# Mutational analysis of a minibinder against a GIY-YIG nuclease family protein

The target is a GIY-YIG nuclease family protein from Reyranella sp.

Target sequence: MSRRDAVGWGGPEYMALLREGQRKAQQRMKAGEGFLYVAAVTGADIIKIGFSLRPEARVKHLKGRFGVSATLETMTPGSHQQERHLHIDLREHHLPGYGCREFYPRSVLSHPAIPDGLRKAA

Starting binder sequence: MTKEELLKEIDKEIDKLAKIFGKRAAKEYGGRKVENEYYETVKEASKKFLKKKVSKDSSKKELEEFLENGKEFVEKNQ

Structure prediction before any mutation:
Amino acid sequence: MSRRDAVGWGGPEYMALLREGQRKAQQRMKAGEGFLYVAAVTGADIIKIGFSLRPEARVKHLKGRFGVSATLETMTPGSHQQERHLHIDLREHHLPGYGCREFYPRSVLSHPAIPDGLRKAA
Amino acid sequence: MTKEELLKEIDKEIDKLAKIFGKRAAKEYGGRKVENEYYETVKEASKKFLKKKVSKDSSKKELEEFLENGKEFVEKNQ
Repeated sequence: MSRRDAVGWGGPEYMALLREGQRKAQQRMKAGEGFLYVAAVTGADIIKIGFSLRPEARVKHLKGRFGVSATLETMTPGSHQQERHLHIDLREHHLPGYGCREFYPRSVLSHPAIPDGLRKAA
Repeated sequence: MTKEELLKEIDKEIDKLAKIFGKRAAKEYGGRKVENEYYETVKEASKKFLKKKVSKDSSKKELEEFLENGKEFVEKNQ
């Protein structure tokens, strides 16, 4: 057997790790509650407003996902539904060009729809 | 390539795979929430696998072979 067969991506050991992670992700998604968060884009006056079951983990993945370096600024308990409503209320302020409609000028933090828990670091 | 550069290339392949599987999950089940959760899951599982299979003491050849296998797997799942 080649070394490829023993250690291969997609082999039994890799797939076991993936299945366990997927099981945990499915359980988190069924729980339904998590956090609204603000991520501050490094080097710009730009924020991302989002929802995550794990905001610290989410922010570490933004570079791979959207090409931005960012740090977690604030988070507050919330729901996916609250996030949807927030993006609707802020829709005229979204910044295009990021591959989603969740990036805003930092100034949006003064908008009345923003929960107090997301403003404290600003 | 240095070992550091090889590890960075391996991370790029992990990210490609996570994007592929995240997009598949979103297409099958719908929604950005599903895409994000599966992207994160694949990336985290792949990094755990990487840490189990290679280390600071791995040779450049071992890292090169791991990277080549990863590129093949990513291409297979395009």

None of these binders has been made or assayed, and all structures and binding effects are computed predictions.

## Candidate 1: A45M and K53Y

Under A45M and K53Y, both in binder helix 2, the interface is predicted to become neither stronger nor weaker. M45 keeps alanine's contact with target L17 but trades L18 for G21. Y53 gives up lysine's salt bridge to target E13 and rests against target V7. These exchanges may offset one another, although neither mutation is examined alone. The starting design remains the template, the best design so far, from which the next candidate is made.

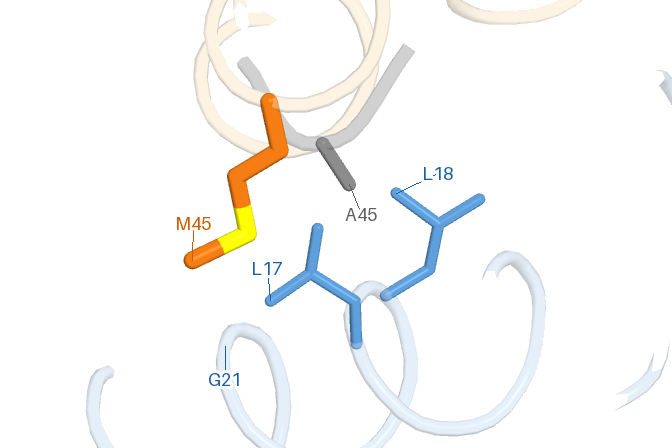
A45M beside target L17, L18 and G21, with the old side chain in gray, the new one in orange and target residues in blue. The close-ups each come from a single predicted structure, whose polar contacts are dashed; a bond that most other predictions lack is treated as absent in the text.

## Candidate 2: K33V

The K33V variant looks, in the prediction, like neither a better nor a worse binder than the template. In helix 2, K33 lies against target M29 and H80, whereas valine meets F51 and H80. Salt bridges from binder E37 to target R28 and from binder E40 to target R54 disappear, possibly cancelling any gain from the new hydrophobic contact. The template is unchanged.

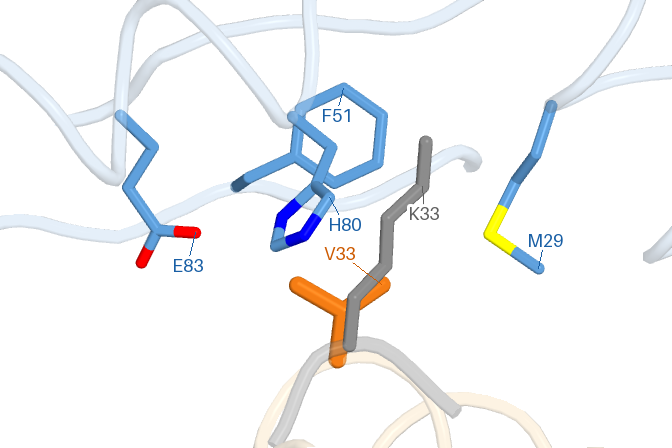
K33V with target M29, F51, H80 and E83.

## Candidate 3: L50K

Introduced into the binder, L50K improves the predicted affinity. Neither leucine nor lysine at this helix 2 position touches the target consistently, and binder T41 loses its contact with target Q22, so the contacts do not explain the gain. L50K enters the template.

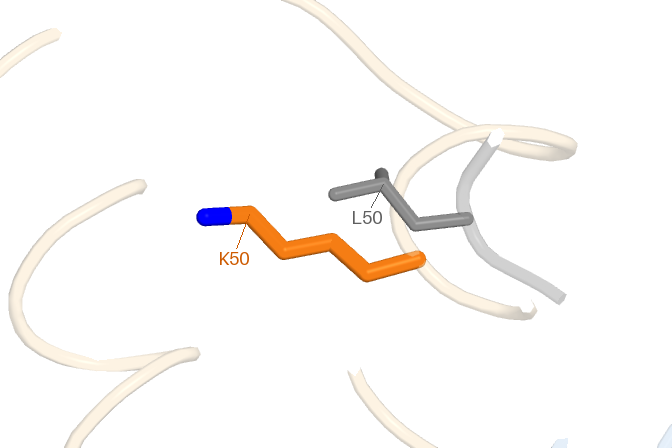
L50K, with no target residue near enough to be drawn.

## Candidate 4: F21Y

The predicted affinity for F21Y is classed as compromised. F21 in helix 1 sits against target L18, while tyrosine only grazes L18 and Q22. The added hydroxyl may suit this nonpolar contact poorly. Although some contacts form elsewhere, binder E40 loses its salt bridge to target R54, and binder E44 its hydrogen bond to target H61. The template keeps F21.

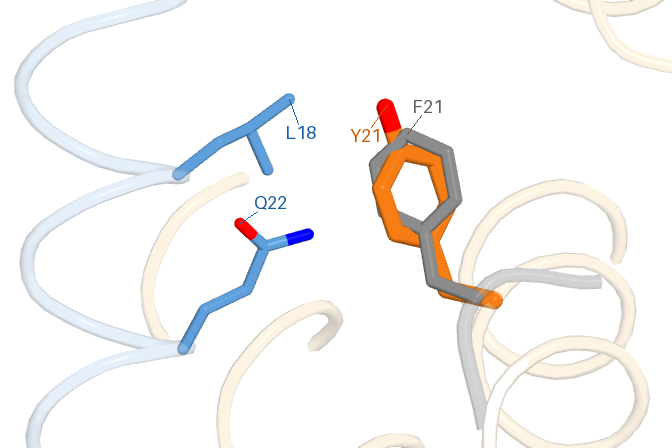
F21Y with target L18 and Q22.

## Candidate 5: F73W

With F73W, computed affinity for the target is maintained. F73 in helix 3 covers target W9, G10 and Y14, and tryptophan retains only the first two. The site appears to accept either aromatic side chain, with no benefit from the larger one. The mutation is not carried forward.

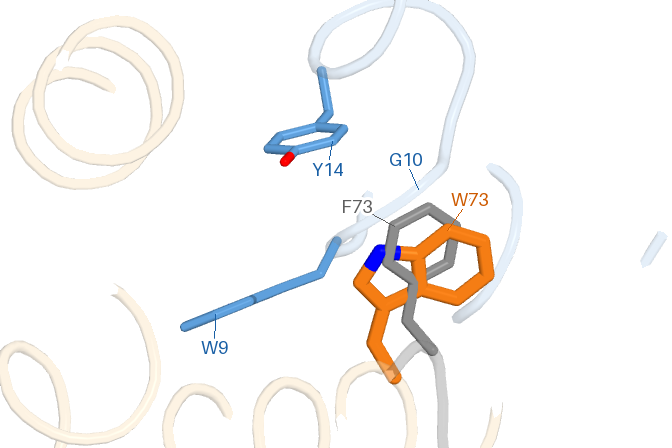
F73W with target W9, G10 and Y14.

## Candidate 6: K33V on the L50K template

Under K33V, now alongside L50K, the interface is predicted to become stronger. In this template K33 contacts target F51 and L53, and valine settles against F51 and H80. A salt bridge from binder E72 to target R4 is lost, but the two bridges broken in candidate 2 are not. That difference may let a compact hydrophobic residue pay off here, and it suggests that a mutation's value depends on its background. K33V joins the template.

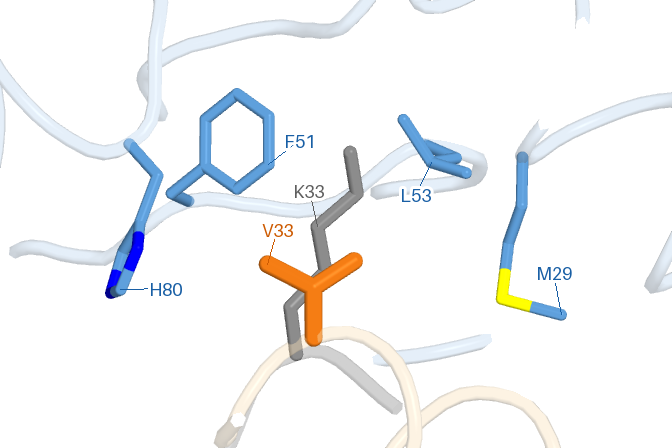
K33V with target M29, F51, L53 and H80.

## Candidate 7: K19S and F49W

The variant with K19S and F49W is modelled as binding about as well as the template. S19 in helix 1 drops lysine's marginal contact with target G64. In helix 2, W49 keeps phenylalanine's contacts with target G8, W9, E13, Y14 and L17 and adds V7. Phenylalanine may already fill this patch adequately, though the pairing could hide opposing effects. Neither mutation is kept.

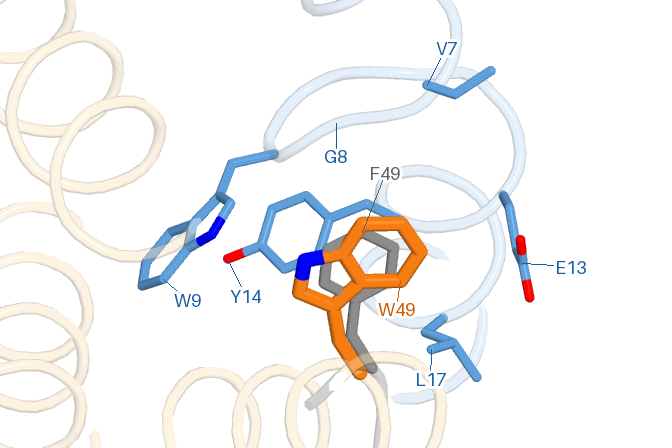
F49W with target V7, G8, W9, E13, Y14 and L17.

## Candidate 8: E35D

Introduced into helix 2, E35D severely compromises the predicted affinity. Both acids only brush target R65, so the direct contact explains little. Nearby, binder V33 leaves target F51, binder E37 loses its salt bridge to target R28, and binder Y38 loses its hydrogen bond to target Q26. Aspartate favors helices less than glutamate does and may unsettle this stretch. E35 stays.

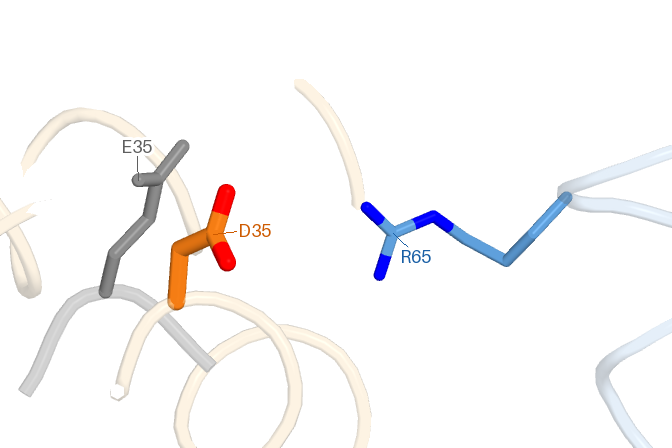
E35D with target R65.

## Candidate 9: E13S and V33R

For E13S with V33R, the expected affinity falls in the compromised class. Binder E13 in helix 1 leans on target W9, a contact that serine does not sustain. R33 keeps target H80, exchanges F51 for M29, and hydrogen-bonds to the target backbone at R28, M29 and A31. The new polar bonds apparently fail to repay the lost packing against aromatic rings, but the cost cannot be assigned to either mutation. Both are discarded.

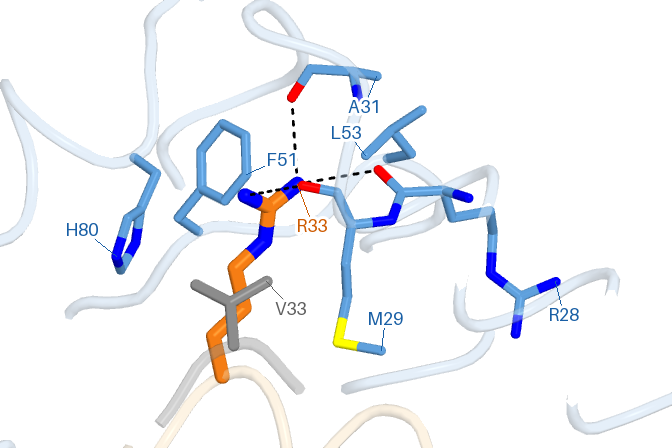
V33R with target R28, M29, A31, F51, L53 and H80.

## Candidate 10: Y39V and E40I

With Y39V and E40I in helix 2, predicted affinity for the target worsens. Y39 lies along target H61 and R65, while the shorter valine has no lasting partner. I40 touches target R54, A57 and R58 but cannot replace glutamate's salt bridges to the two arginines. Losing the ring, the charge or both plausibly weakens the fit to this basic surface. The template retains Y39 and E40.

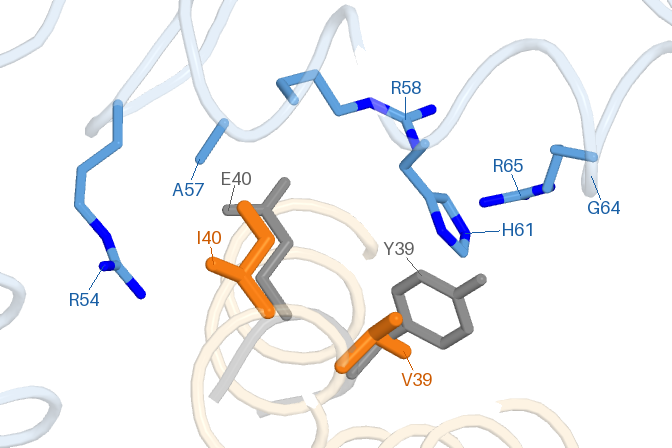
Y39V and E40I with target R54, A57, R58, H61, G64 and R65.

## Candidate 11: A45L

Under A45L, the modelled interface becomes weaker. Leucine keeps alanine's contacts with target L17 and L18 and adds Y14. However, binder V42 parts from target L18, and the backbone hydrogen bond between binder F66 and target W9 is lost. Branched leucine may wedge the surfaces apart where the more flexible methionine of candidate 1 can adapt. A45 is retained.

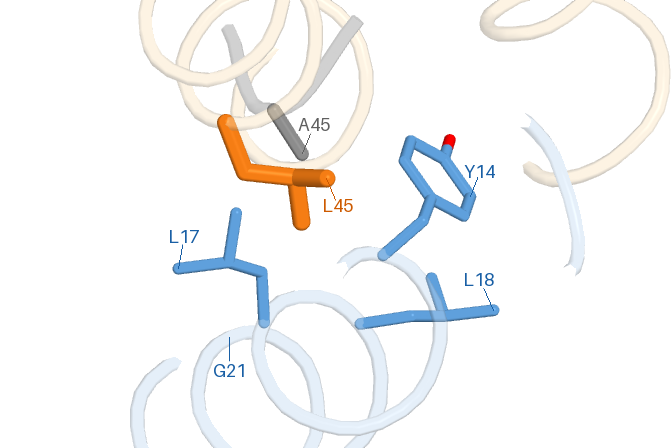
A45L with target Y14, L17, L18 and G21.

## Candidate 12: E35Q

The E35Q variant looks equivalent to the template in predicted binding. Glutamine gives up glutamate's faint contact with target R65, so a negative charge seems dispensable here. Taken with E35D, this suggests that side-chain length or helix preference matters more at position 35. The template stays as it is.

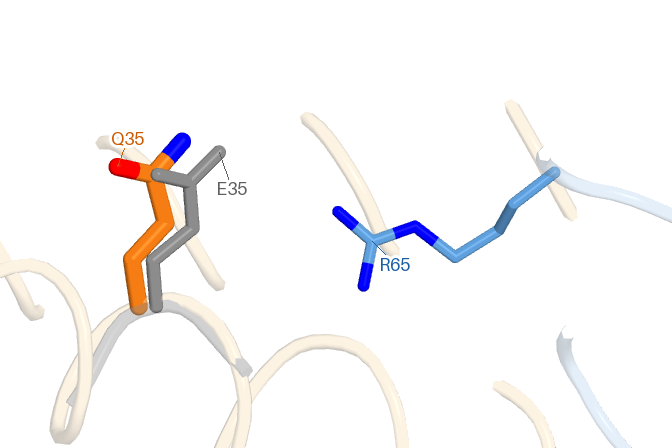
E35Q with target R65.

## Candidate 13: L17A and Y39W

Introduced together, L17A and Y39W sharply reduce the expected affinity. In the template, binder L17 in helix 1 contacts target W9, and binder Y39 contacts target H61 and R65. The variant cannot be placed reliably on the target, so its contacts are unknown. Lost hydrophobic cover over target W9, excess bulk at position 39, or both could be responsible. The pair is dropped.

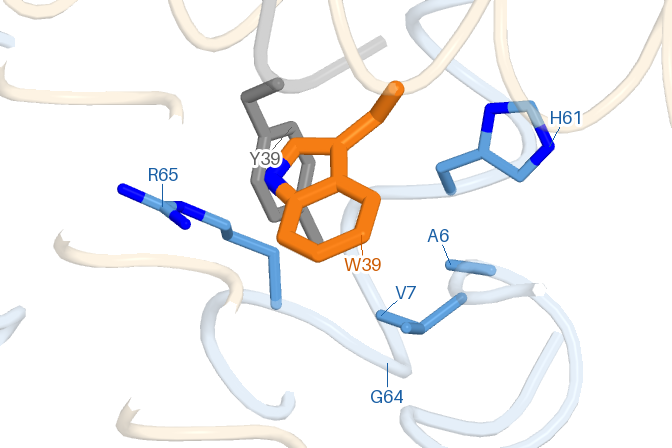
Y39W with target A6, V7, H61, G64 and R65.

## Candidate 14: R32K and K43T

The predicted affinity for R32K with K43T, both in helix 2, is classed as improved. K32, like arginine, holds a positive charge near target R65, and T43, like lysine, rests on target H61, so the local contacts offer little explanation. Farther away, binder K53 gains a hydrogen bond to the backbone of target V7, and binder E72 regains its salt bridge to target R4. These may contribute, but neither mutation can be credited alone. Both enter the template.

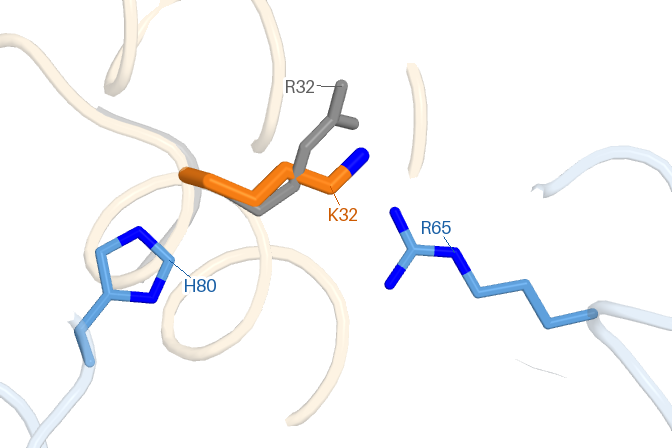
R32K with target R65 and H80.

## Candidate 15: E37L

With E37L, computed affinity for the target worsens greatly. E37 in helix 2 forms a salt bridge with target R28 and lies against M29 and L53. Leucine touches target A25 and M29 but cannot pair with the arginine. Binder Y38 and Y39 also lose contacts, and binder E40 loses its bridge to target R54, suggesting that E37 anchors the whole segment. The template keeps glutamate.

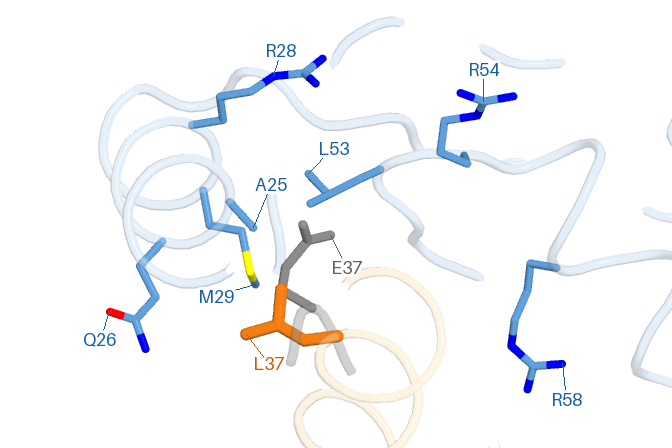
E37L with target A25, Q26, R28, M29, L53, R54 and R58.

## Candidate 16: G70L

Under G70L, the interface is expected to become far weaker. G70 in helix 3 just skims target W9, and no reliable binding arrangement emerges for the variant. Glycine probably leaves room for the tryptophan ring that leucine would crowd, although this is inferred from the template's structure. The mutation is not adopted.

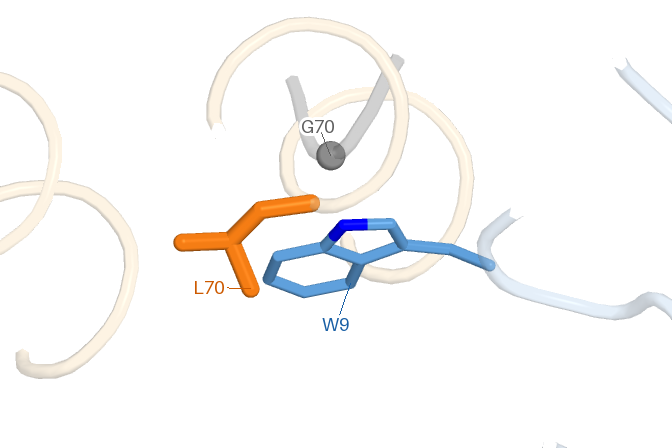
G70L with target W9, the variant overlaid on the template's pose.

## Final design

The best design carries R32K, K33V, K43T and L50K and is predicted to bind far better than the starting design, with a confidently modelled interface.

Final binder sequence: MTKEELLKEIDKEIDKLAKIFGKRAAKEYGGKVVENEYYETVTEASKKFKKKKVSKDSSKKELEEFLENGKEFVEKNQ

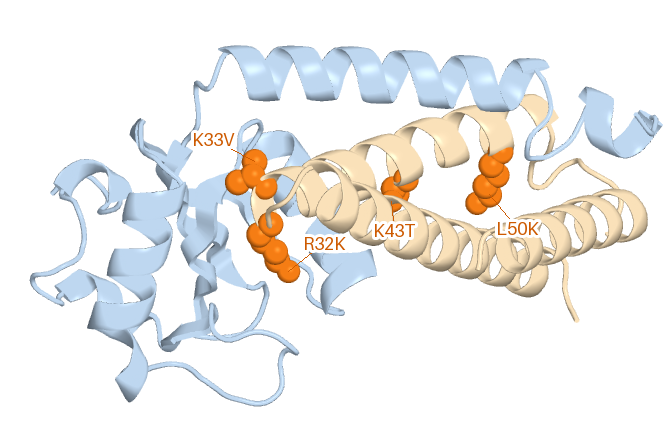
The final complex, with the target in pale blue, the binder in pale orange and side chains that differ from the start as orange spheres.

## What the predictions favor

The predictions favor acidic residues on binder helix 2 facing the target's arginines: E37 pairs with target R28, E40 with R54 and R58, and E44 with R54. The evidence is clearest for E37, the only one mutated alone. Beside them, binder Y38 meets target Q22, Q26 and M29, and binder Y39 meets target R65.

They also favor nonpolar cover over target W9, Y14, L17 and L18, supplied by binder I14, L17, V42, A45, F49, F66 and F73. Phenylalanine appears sufficient at positions 49 and 73 and is preferred to tyrosine at 21, while alanine at 45 and glycine at 70 seem to leave useful room.

The predicted gains come from outside this core: lysine at 50, valine at 33 against target F51 and H80 once K50 is present, and K32 together with T43. The predictions argue against leucine at 37, 45 or 70, aspartate at 35, and the pairs E13S with V33R, Y39V with E40I, and L17A with Y39W.